Student: The target is a helix-turn-helix domain-containing protein from Flavobacteriaceae: MSESFSLELKNKLEHLMSSEKLYLRHELRLDDIAELLDISRHHASQVINENFNLNFYDFVNAYRIEEAKAKLCSGFENSSESISDIAYQCGFNNRVSFYKAFKKITHTTPTEFMIRAA

The starting nanobody, numbered sequentially along its chain, is: QVQLVESGGGLVQAGGSLRLSCAASESISSLYSMGWFRQAPGPEREFVATINLRSGSTYYRNSVKGRFTISRDNAKNTVYLQMNNMKPEDTAVYYCAAERPGSSDDPDDDDYWGQGTQVTVSS

Folding the sequences together gives this model.
Amino acid sequence: MSESFSLELKNKLEHLMSSEKLYLRHELRLDDIAELLDISRHHASQVINENFNLNFYDFVNAYRIEEAKAKLCSGFENSSESISDIAYQCGFNNRVSFYKAFKKITHTTPTEFMIRAA
Amino acid sequence: QVQLVESGGGLVQAGGSLRLSCAASESISSLYSMGWFRQAPGPEREFVATINLRSGSTYYRNSVKGRFTISRDNAKNTVYLQMNNMKPEDTAVYYCAAERPGSSDDPDDDDYWGQGTQVTVSS
């Protein structure tokens, strides 16, 4: 895959992720990305690896955690929602996956992050 | 320790309906949330639906929105999952889970799980 074509696909993928919030879809799979970009599954993995230095799982979770951080910071306290509710709203299937991804990306727990952001 | 008992699982034809029940051993008003998770053949349990027992807010997995409804009956200490227009992809063991108030960030400390009930959707 040429570098210029890979960069074009990177930009399209970033646009789709932000505009359609694909990362909030609990069932999002690499095949879905490949279909949206009209490329093979292998090439979709390659675009993600080459342009973001992440595998598909970590790529999607990076977006999900940015959404979670925004919810924790933006006065979410007007709601009685728990940290678990935030995980599910952000596309995670369980608390364990959310906690692991949050700590891997932010190097802190969701509670510590929320307290420090206050 | 809260104990959770699921019931209502079974075999259903595609397009059909089932209602799952999860009875708690204590008042659900003392719990923070309850919900349903499922495990098909594979390593992960996946989120299906939850209800925040303080606010009444409900959250659904995208693939079940419009088909499944979570509800509660505080008097019976029970949470329900009404599953309509069922698809073969919904075939799984369904687990009820609950969260207590004041839990830490450690996901291993604060969740309570039922034993699971099999749901099978035939085409």

Tutor: All structures and effects on binding here are computed predictions, not measurements.

Student: What does S55Y/E99Q/P107F do to the nanobody?

Tutor: Ser55 is in CDR2, and Glu99 and Pro107 are in CDR3. None has dependable contacts, because the starting template has no settled position on the target. The variant is predicted to impair binding. Its placement is also uncertain, so contacts offer no explanation.

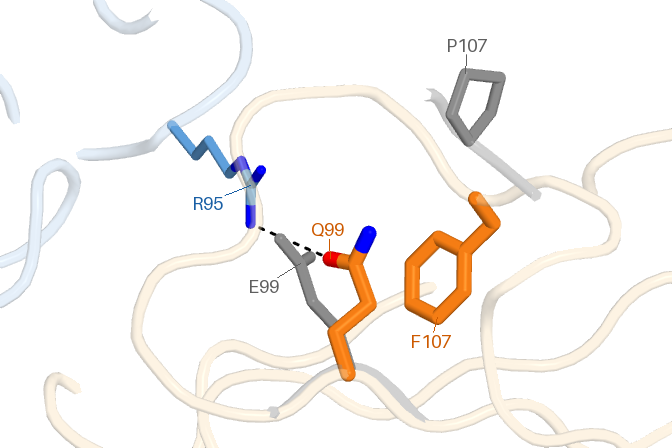
P107F and E99Q near target Arg95, with the old binder overlaid on the new pose; old side chains are gray, new ones orange and target residues blue. Only one of the repeated predictions is pictured each time, with dashes for its possible hydrogen bonds; the description keeps to bonds found in a majority of the models.

Student: And E99Y alone?

Tutor: This swaps the CDR3 acid, which has no known partner, for an aromatic ring. Predicted binding is reduced, and again no reliable arrangement emerges.

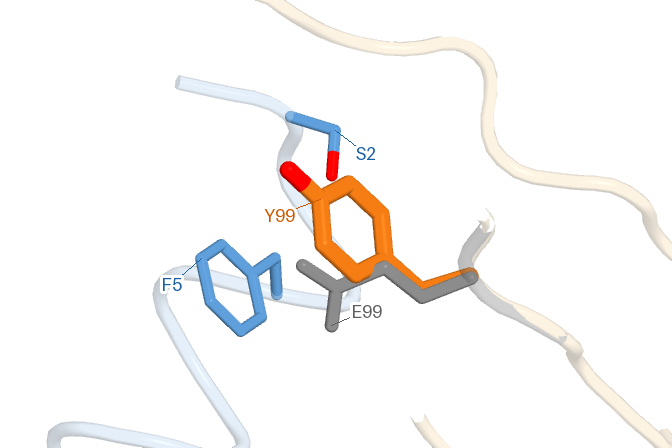
E99Y near target Ser2 and Phe5, with the old binder overlaid on the new pose.

Student: How about D105L?

Tutor: Asp105, another CDR3 acid without established contacts, becomes hydrophobic. This is predicted to impair binding. With the complex unresolved, the cause is unclear.

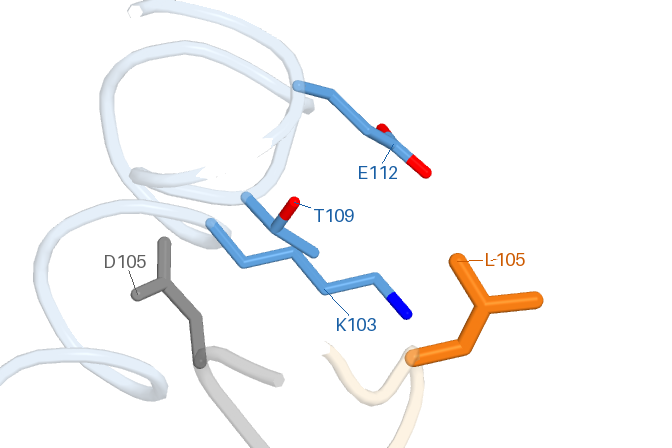
D105L near target Lys103, Thr109 and Glu112, with the old binder overlaid on the new pose.

Student: What happens with Y59F/S103K/P107N?

Tutor: Tyr59 in CDR2 loses its hydroxyl, while CDR3 gains a positive charge and loses a proline. None of the old residues has a clear partner. Predicted binding is reduced, and the nanobody still cannot be placed reliably.

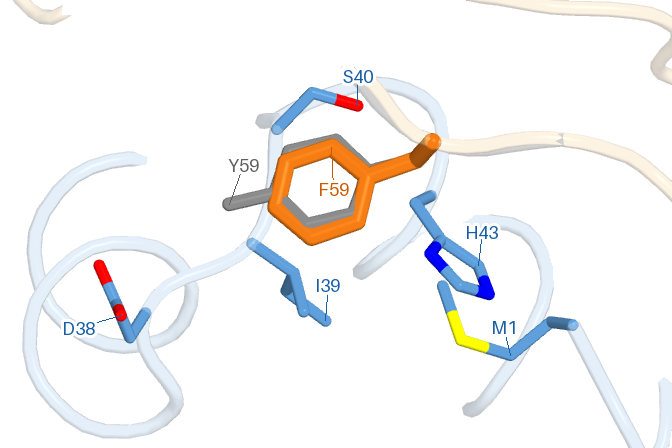
Y59F near target Asp38, Ile39, Ser40 and His43, with the old binder overlaid on the new pose.

Student: And Y32D/N52Y/D111E?

Tutor: These replace Tyr32 in CDR1, Asn52 in CDR2 and Asp111 in CDR3, all without defined contacts. Together they are predicted to impair binding. The docking stays uncertain, so the original sequence remains the template.

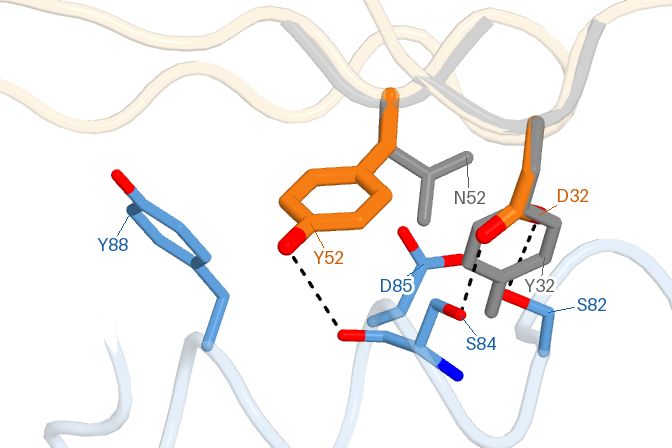
N52Y and Y32D near target Ser82, Ser84, Asp85 and Tyr88, with the old binder overlaid on the new pose.

Student: What about T50R/Y59I/D110E?

Tutor: Thr50 and Tyr59 in CDR2 and Asp110 in CDR3 likewise have no assignable partners. Predicted binding is greatly improved, and this becomes the template. The nanobody now settles against a target helix. Arg50 forms a salt bridge with target Asp85 and rests against Ser84 and Tyr88. Ile59 lies against target Asp85, Tyr88 and Gln89, while Glu110 hydrogen-bonds to Tyr88. Charge pairing beside a well-covered aromatic ring probably anchors the complex, though this variant cannot divide the credit.

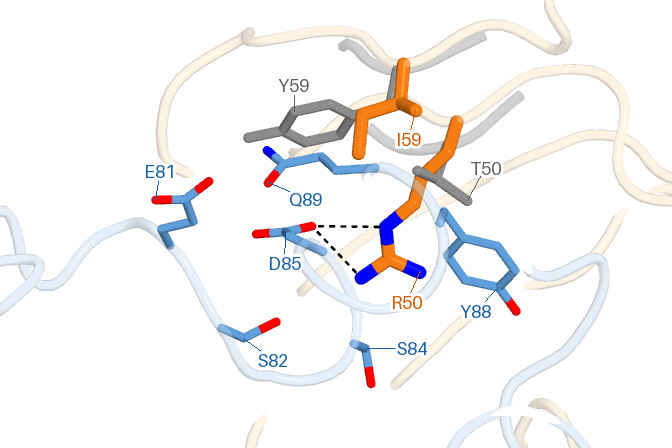
Y59I and T50R with target Ser84, Asp85, Tyr88 and Gln89.

Student: What does E99Q do on this template?

Tutor: Glu99 hydrogen-bonds to target Ser84. Removing its charge is predicted to impair binding, so Glu99 stays. Gln99 keeps that bond, but the binder's Arg50 loses contact with Ser84. An acid may suit this spot because the positive target Arg95 is nearby.

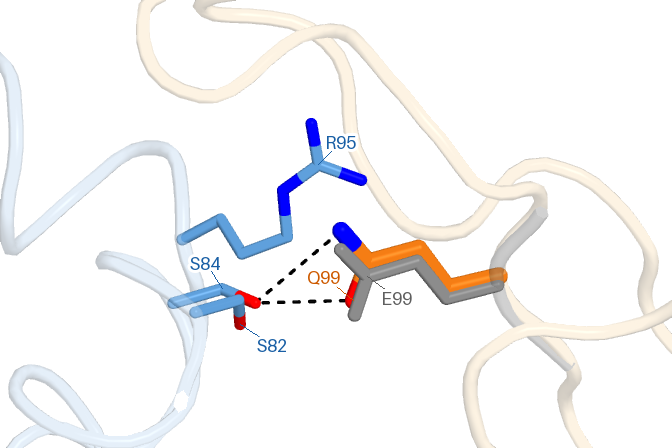
E99Q with target Ser82, Ser84 and Arg95.

Student: And S103T?

Tutor: Ser103 in CDR3 only grazes target Arg95. Predicted binding is essentially unchanged, and the template stays. Thr103 just brushes target Thr111. Elsewhere, Glu110 gains a salt bridge with target Arg95, while Ser104 loses contact with target Ile83. The position seems too peripheral for an extra methyl group to matter.

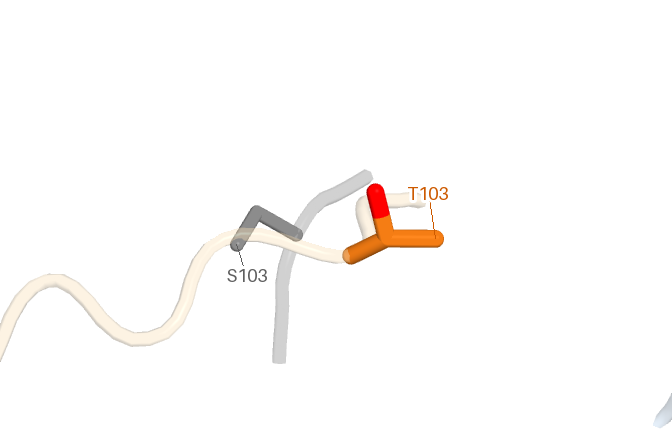
S103T, with no target residue close enough to be drawn.

Student: How does Y32Q fare?

Tutor: Tyr32 in CDR1 hydrogen-bonds to target Asp85 and the backbone of Ser80 and Ser82, and leans on Ser82. The replacement is predicted to improve binding and joins the template. Gln32 keeps the Ser80 bond and the packing against Ser82. The binder's Ser33 now bonds to target Asp85, and Glu99 to target Ser82, although Glu99 also approaches Asp85's like charge. A slimmer polar side chain may let its neighbors fit this serine-rich loop better.

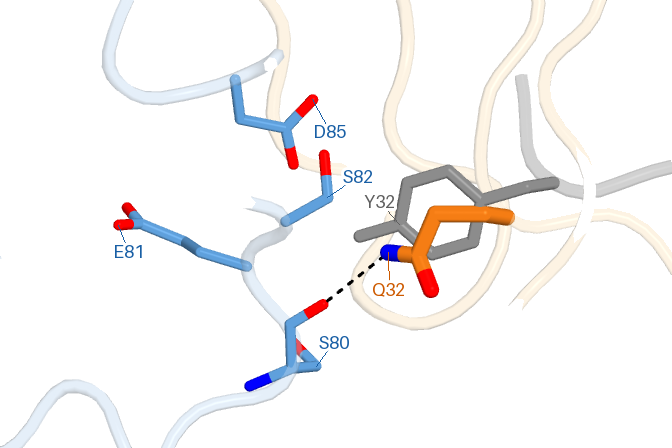
Y32Q with target Ser80, Glu81, Ser82 and Asp85.

Student: What about E99D/D105R?

Tutor: Glu99 has that Ser82 bond and sits near target Asp85. Asp105 lies against target Thr109 and Thr111 and hydrogen-bonds to both. Predicted binding is about the same, so neither replacement is kept. Asp99 bonds to target Ser84 and forms a salt bridge with Arg95, while Arg105 has only a bond from its backbone to target Thr111. Gains and losses may cancel, or both positions may tolerate these changes.

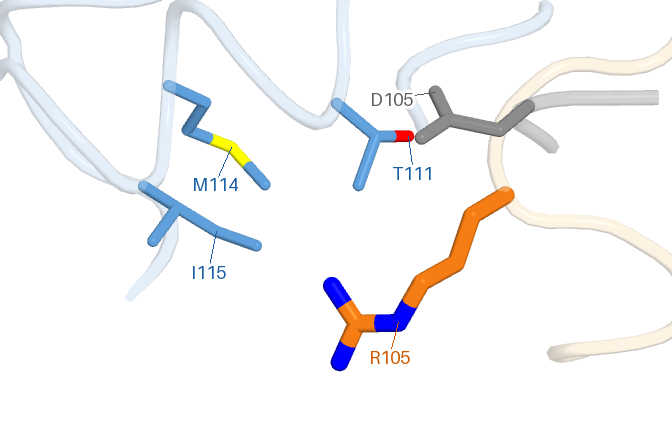
D105R near target Thr111, Met114 and Ile115, with the old binder overlaid on the new pose.

Student: And S104Y/D109Q?

Tutor: Both CDR3 residues hydrogen-bond through their backbones, Ser104 to target Tyr99 and Asp109 to target Arg95. The pair leaves predicted binding unchanged and is not adopted. Tyr104 trades its bond for packing against target Ile83. Gln109 keeps the Arg95 bond, plausibly because a backbone contact depends little on the side chain.

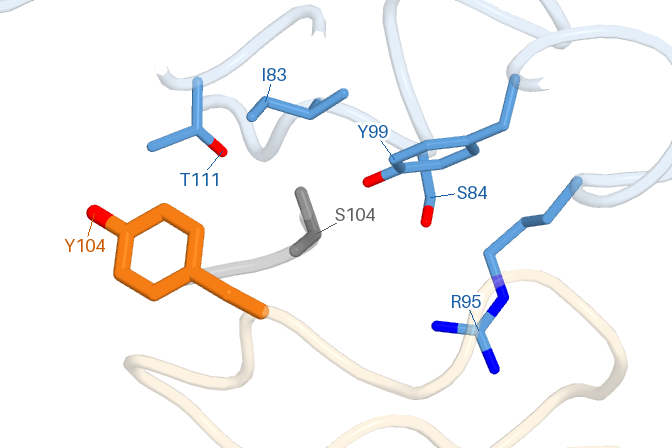
S104Y with target Ile83, Ser84, Arg95, Tyr99 and Thr111.

Student: Does S103T behave differently with Gln32 present?

Tutor: In this template Ser103 has no lasting contact with the target. Again predicted binding hardly moves, and serine stays. Thr103 touches target Ile83, but the binder's Asp106 loses its backbone bond to target Arg95, perhaps an even exchange.

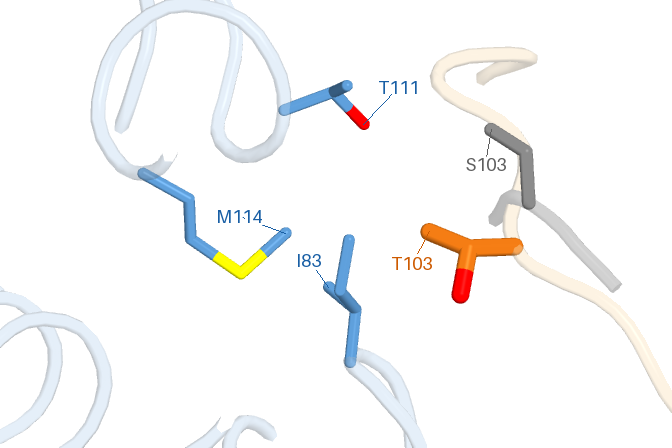
S103T with target Ile83, Thr111 and Met114.

Student: What does R50T/S104W/E110D do?

Tutor: Arg50 pairs with target Asp85 and lies against Tyr88, Ser104 has its backbone bond to target Tyr99, and Glu110 bonds to target Tyr88. The combination is predicted to impair binding and is dropped. Trp104 keeps the backbone bond and adds packing against target Phe76 and Ile83. Thr50 still touches Tyr88 but has no salt bridge, and the shorter Asp110 has no steady partner. Those polar losses probably outweigh the added hydrophobic contact, though the replacements are not separated here.

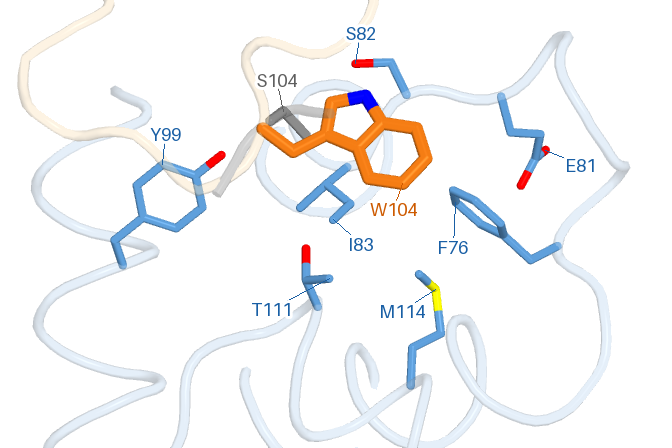
S104W with target Phe76, Ile83, Tyr99 and Thr111.

Student: How about S33D?

Tutor: Ser33 in CDR1 hydrogen-bonds to target Asp85. Predicted binding is unchanged, as is the template. Asp33 bonds to target Ser82 instead and sits near Asp85, while the binder's Glu99 moves away from that acid and bonds to target Ser84. One repulsion may simply replace another.

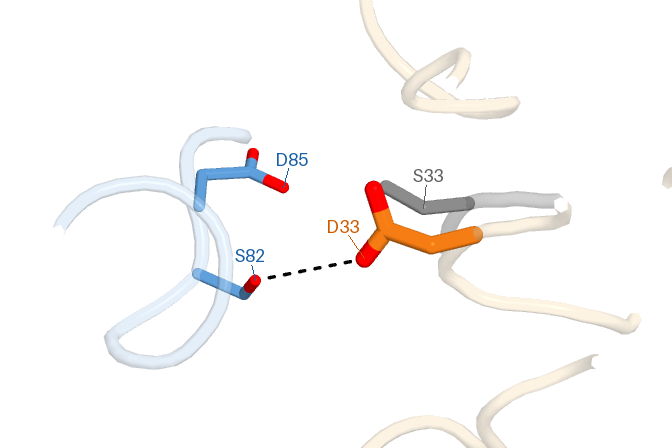
S33D with target Ser82 and Asp85.

Student: And S33M?

Tutor: Here the same serine, bonded to target Asp85, gives way to a longer, nonpolar residue. Predicted binding is reduced, so it is not kept. Met33 presses against target Ser82 and Asp85. Since aspartate is tolerated, the likely problem is hydrophobic bulk in a tight polar spot.

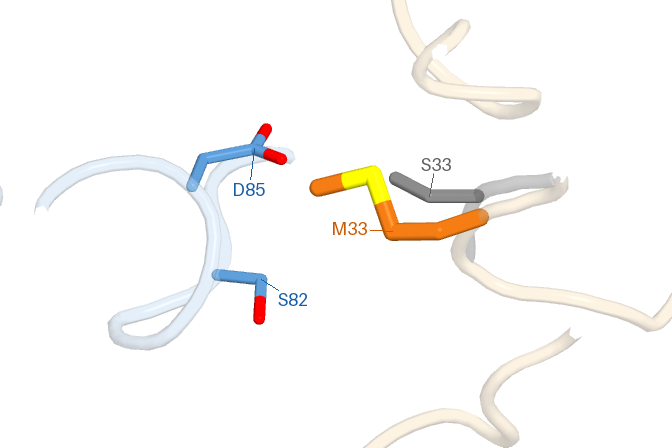
S33M with target Ser82 and Asp85.

Student: What happens with S33A/D108S?

Tutor: Ser33 has its bond to target Asp85, and Asp108 in CDR3 bonds through its backbone to target Arg95. This pair is predicted to improve binding and becomes the template. Ala33 makes no steady contact, while Ser108 keeps the backbone bond and adds a side-chain bond to Arg95. The binder's Arg50 gains contacts with target Ser82 and Ser84, and Glu99 no longer crowds target Asp85. Alanine may make room and serine may fit Arg95 better, but neither is tested alone.

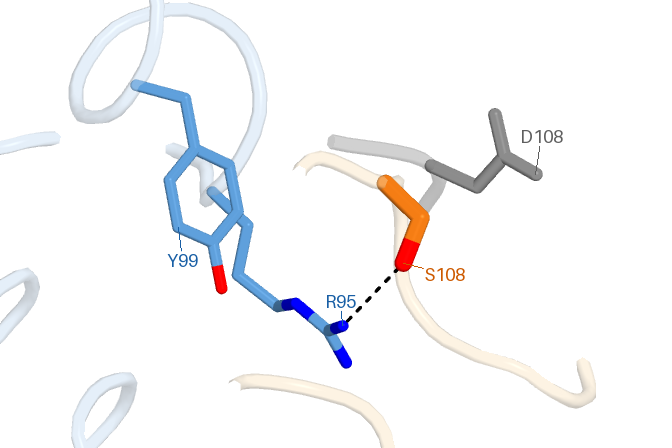
D108S with target Arg95 and Tyr99.

Student: And R50Q?

Tutor: Arg50 now bonds to target Ser82, lies against Ser84 and Tyr88, and forms the salt bridge with Asp85. Predicted binding is sharply reduced, so arginine stays. Gln50 hydrogen-bonds to target Ser84 and Asp85 and still touches Tyr88, but cannot pair charges. The binder's Glu99 and Ser104 also lose contacts along target Ile83 and its flanking serines. This single replacement suggests that arginine's charge and reach hold the site together.

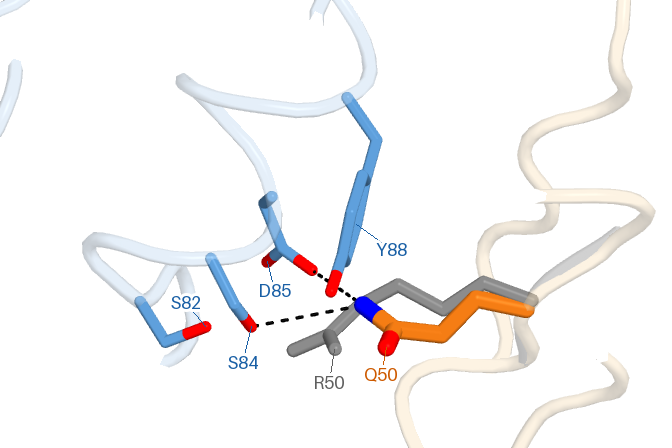
R50Q with target Ser82, Ser84, Asp85 and Tyr88.

Student: Which design comes out best?

Tutor: The template carrying Y32Q/S33A/T50R/Y59I/D108S/D110E, with a confidently modelled interface and predicted binding far above that of the start: QVQLVESGGGLVQAGGSLRLSCAASESISSLQAMGWFRQAPGPEREFVARINLRSGSTIYRNSVKGRFTISRDNAKNTVYLQMNNMKPEDTAVYYCAAERPGSSDDPSDEDYWGQGTQVTVSS

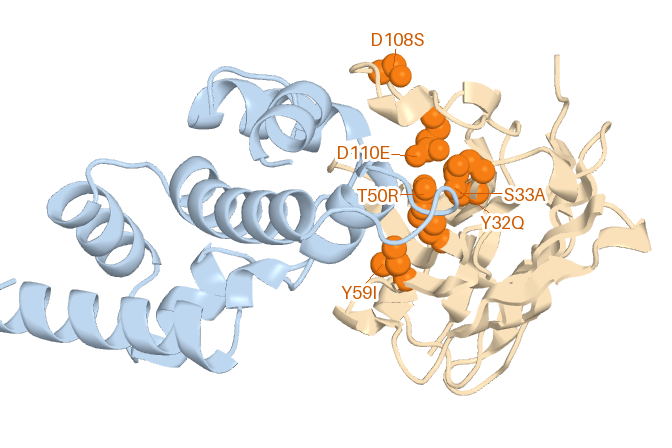
The final complex, with the target pale blue, the binder pale orange and side chains that differ from the start as orange spheres.

Student: So what does this target want from a binder?

Tutor: The predictions favor arginine at binder position 50, paired with target Asp85. They also favor enclosing target Tyr88, here with Ile59, framework Phe37 and Phe47, and a hydrogen bond from Glu110. Target Arg95 is the other hub, forming salt bridges with the binder's Glu99 and Glu110 and hydrogen bonds with Ser108 and the CDR3 backbone. Framework residues 61 to 63 extend the interface to target Arg25, His26 and Glu27, though they are never varied.

Near target Ser80 and Ser82, the predictions favor a slim polar residue at binder position 32 and a small one at 33. Position 103 accepts serine or threonine, and the aromatic replacements at 104 bring no net gain in the combinations tried. The changes to avoid are removing the positive charge at 50, neutralizing the acid at 99 and putting hydrophobic bulk at 33.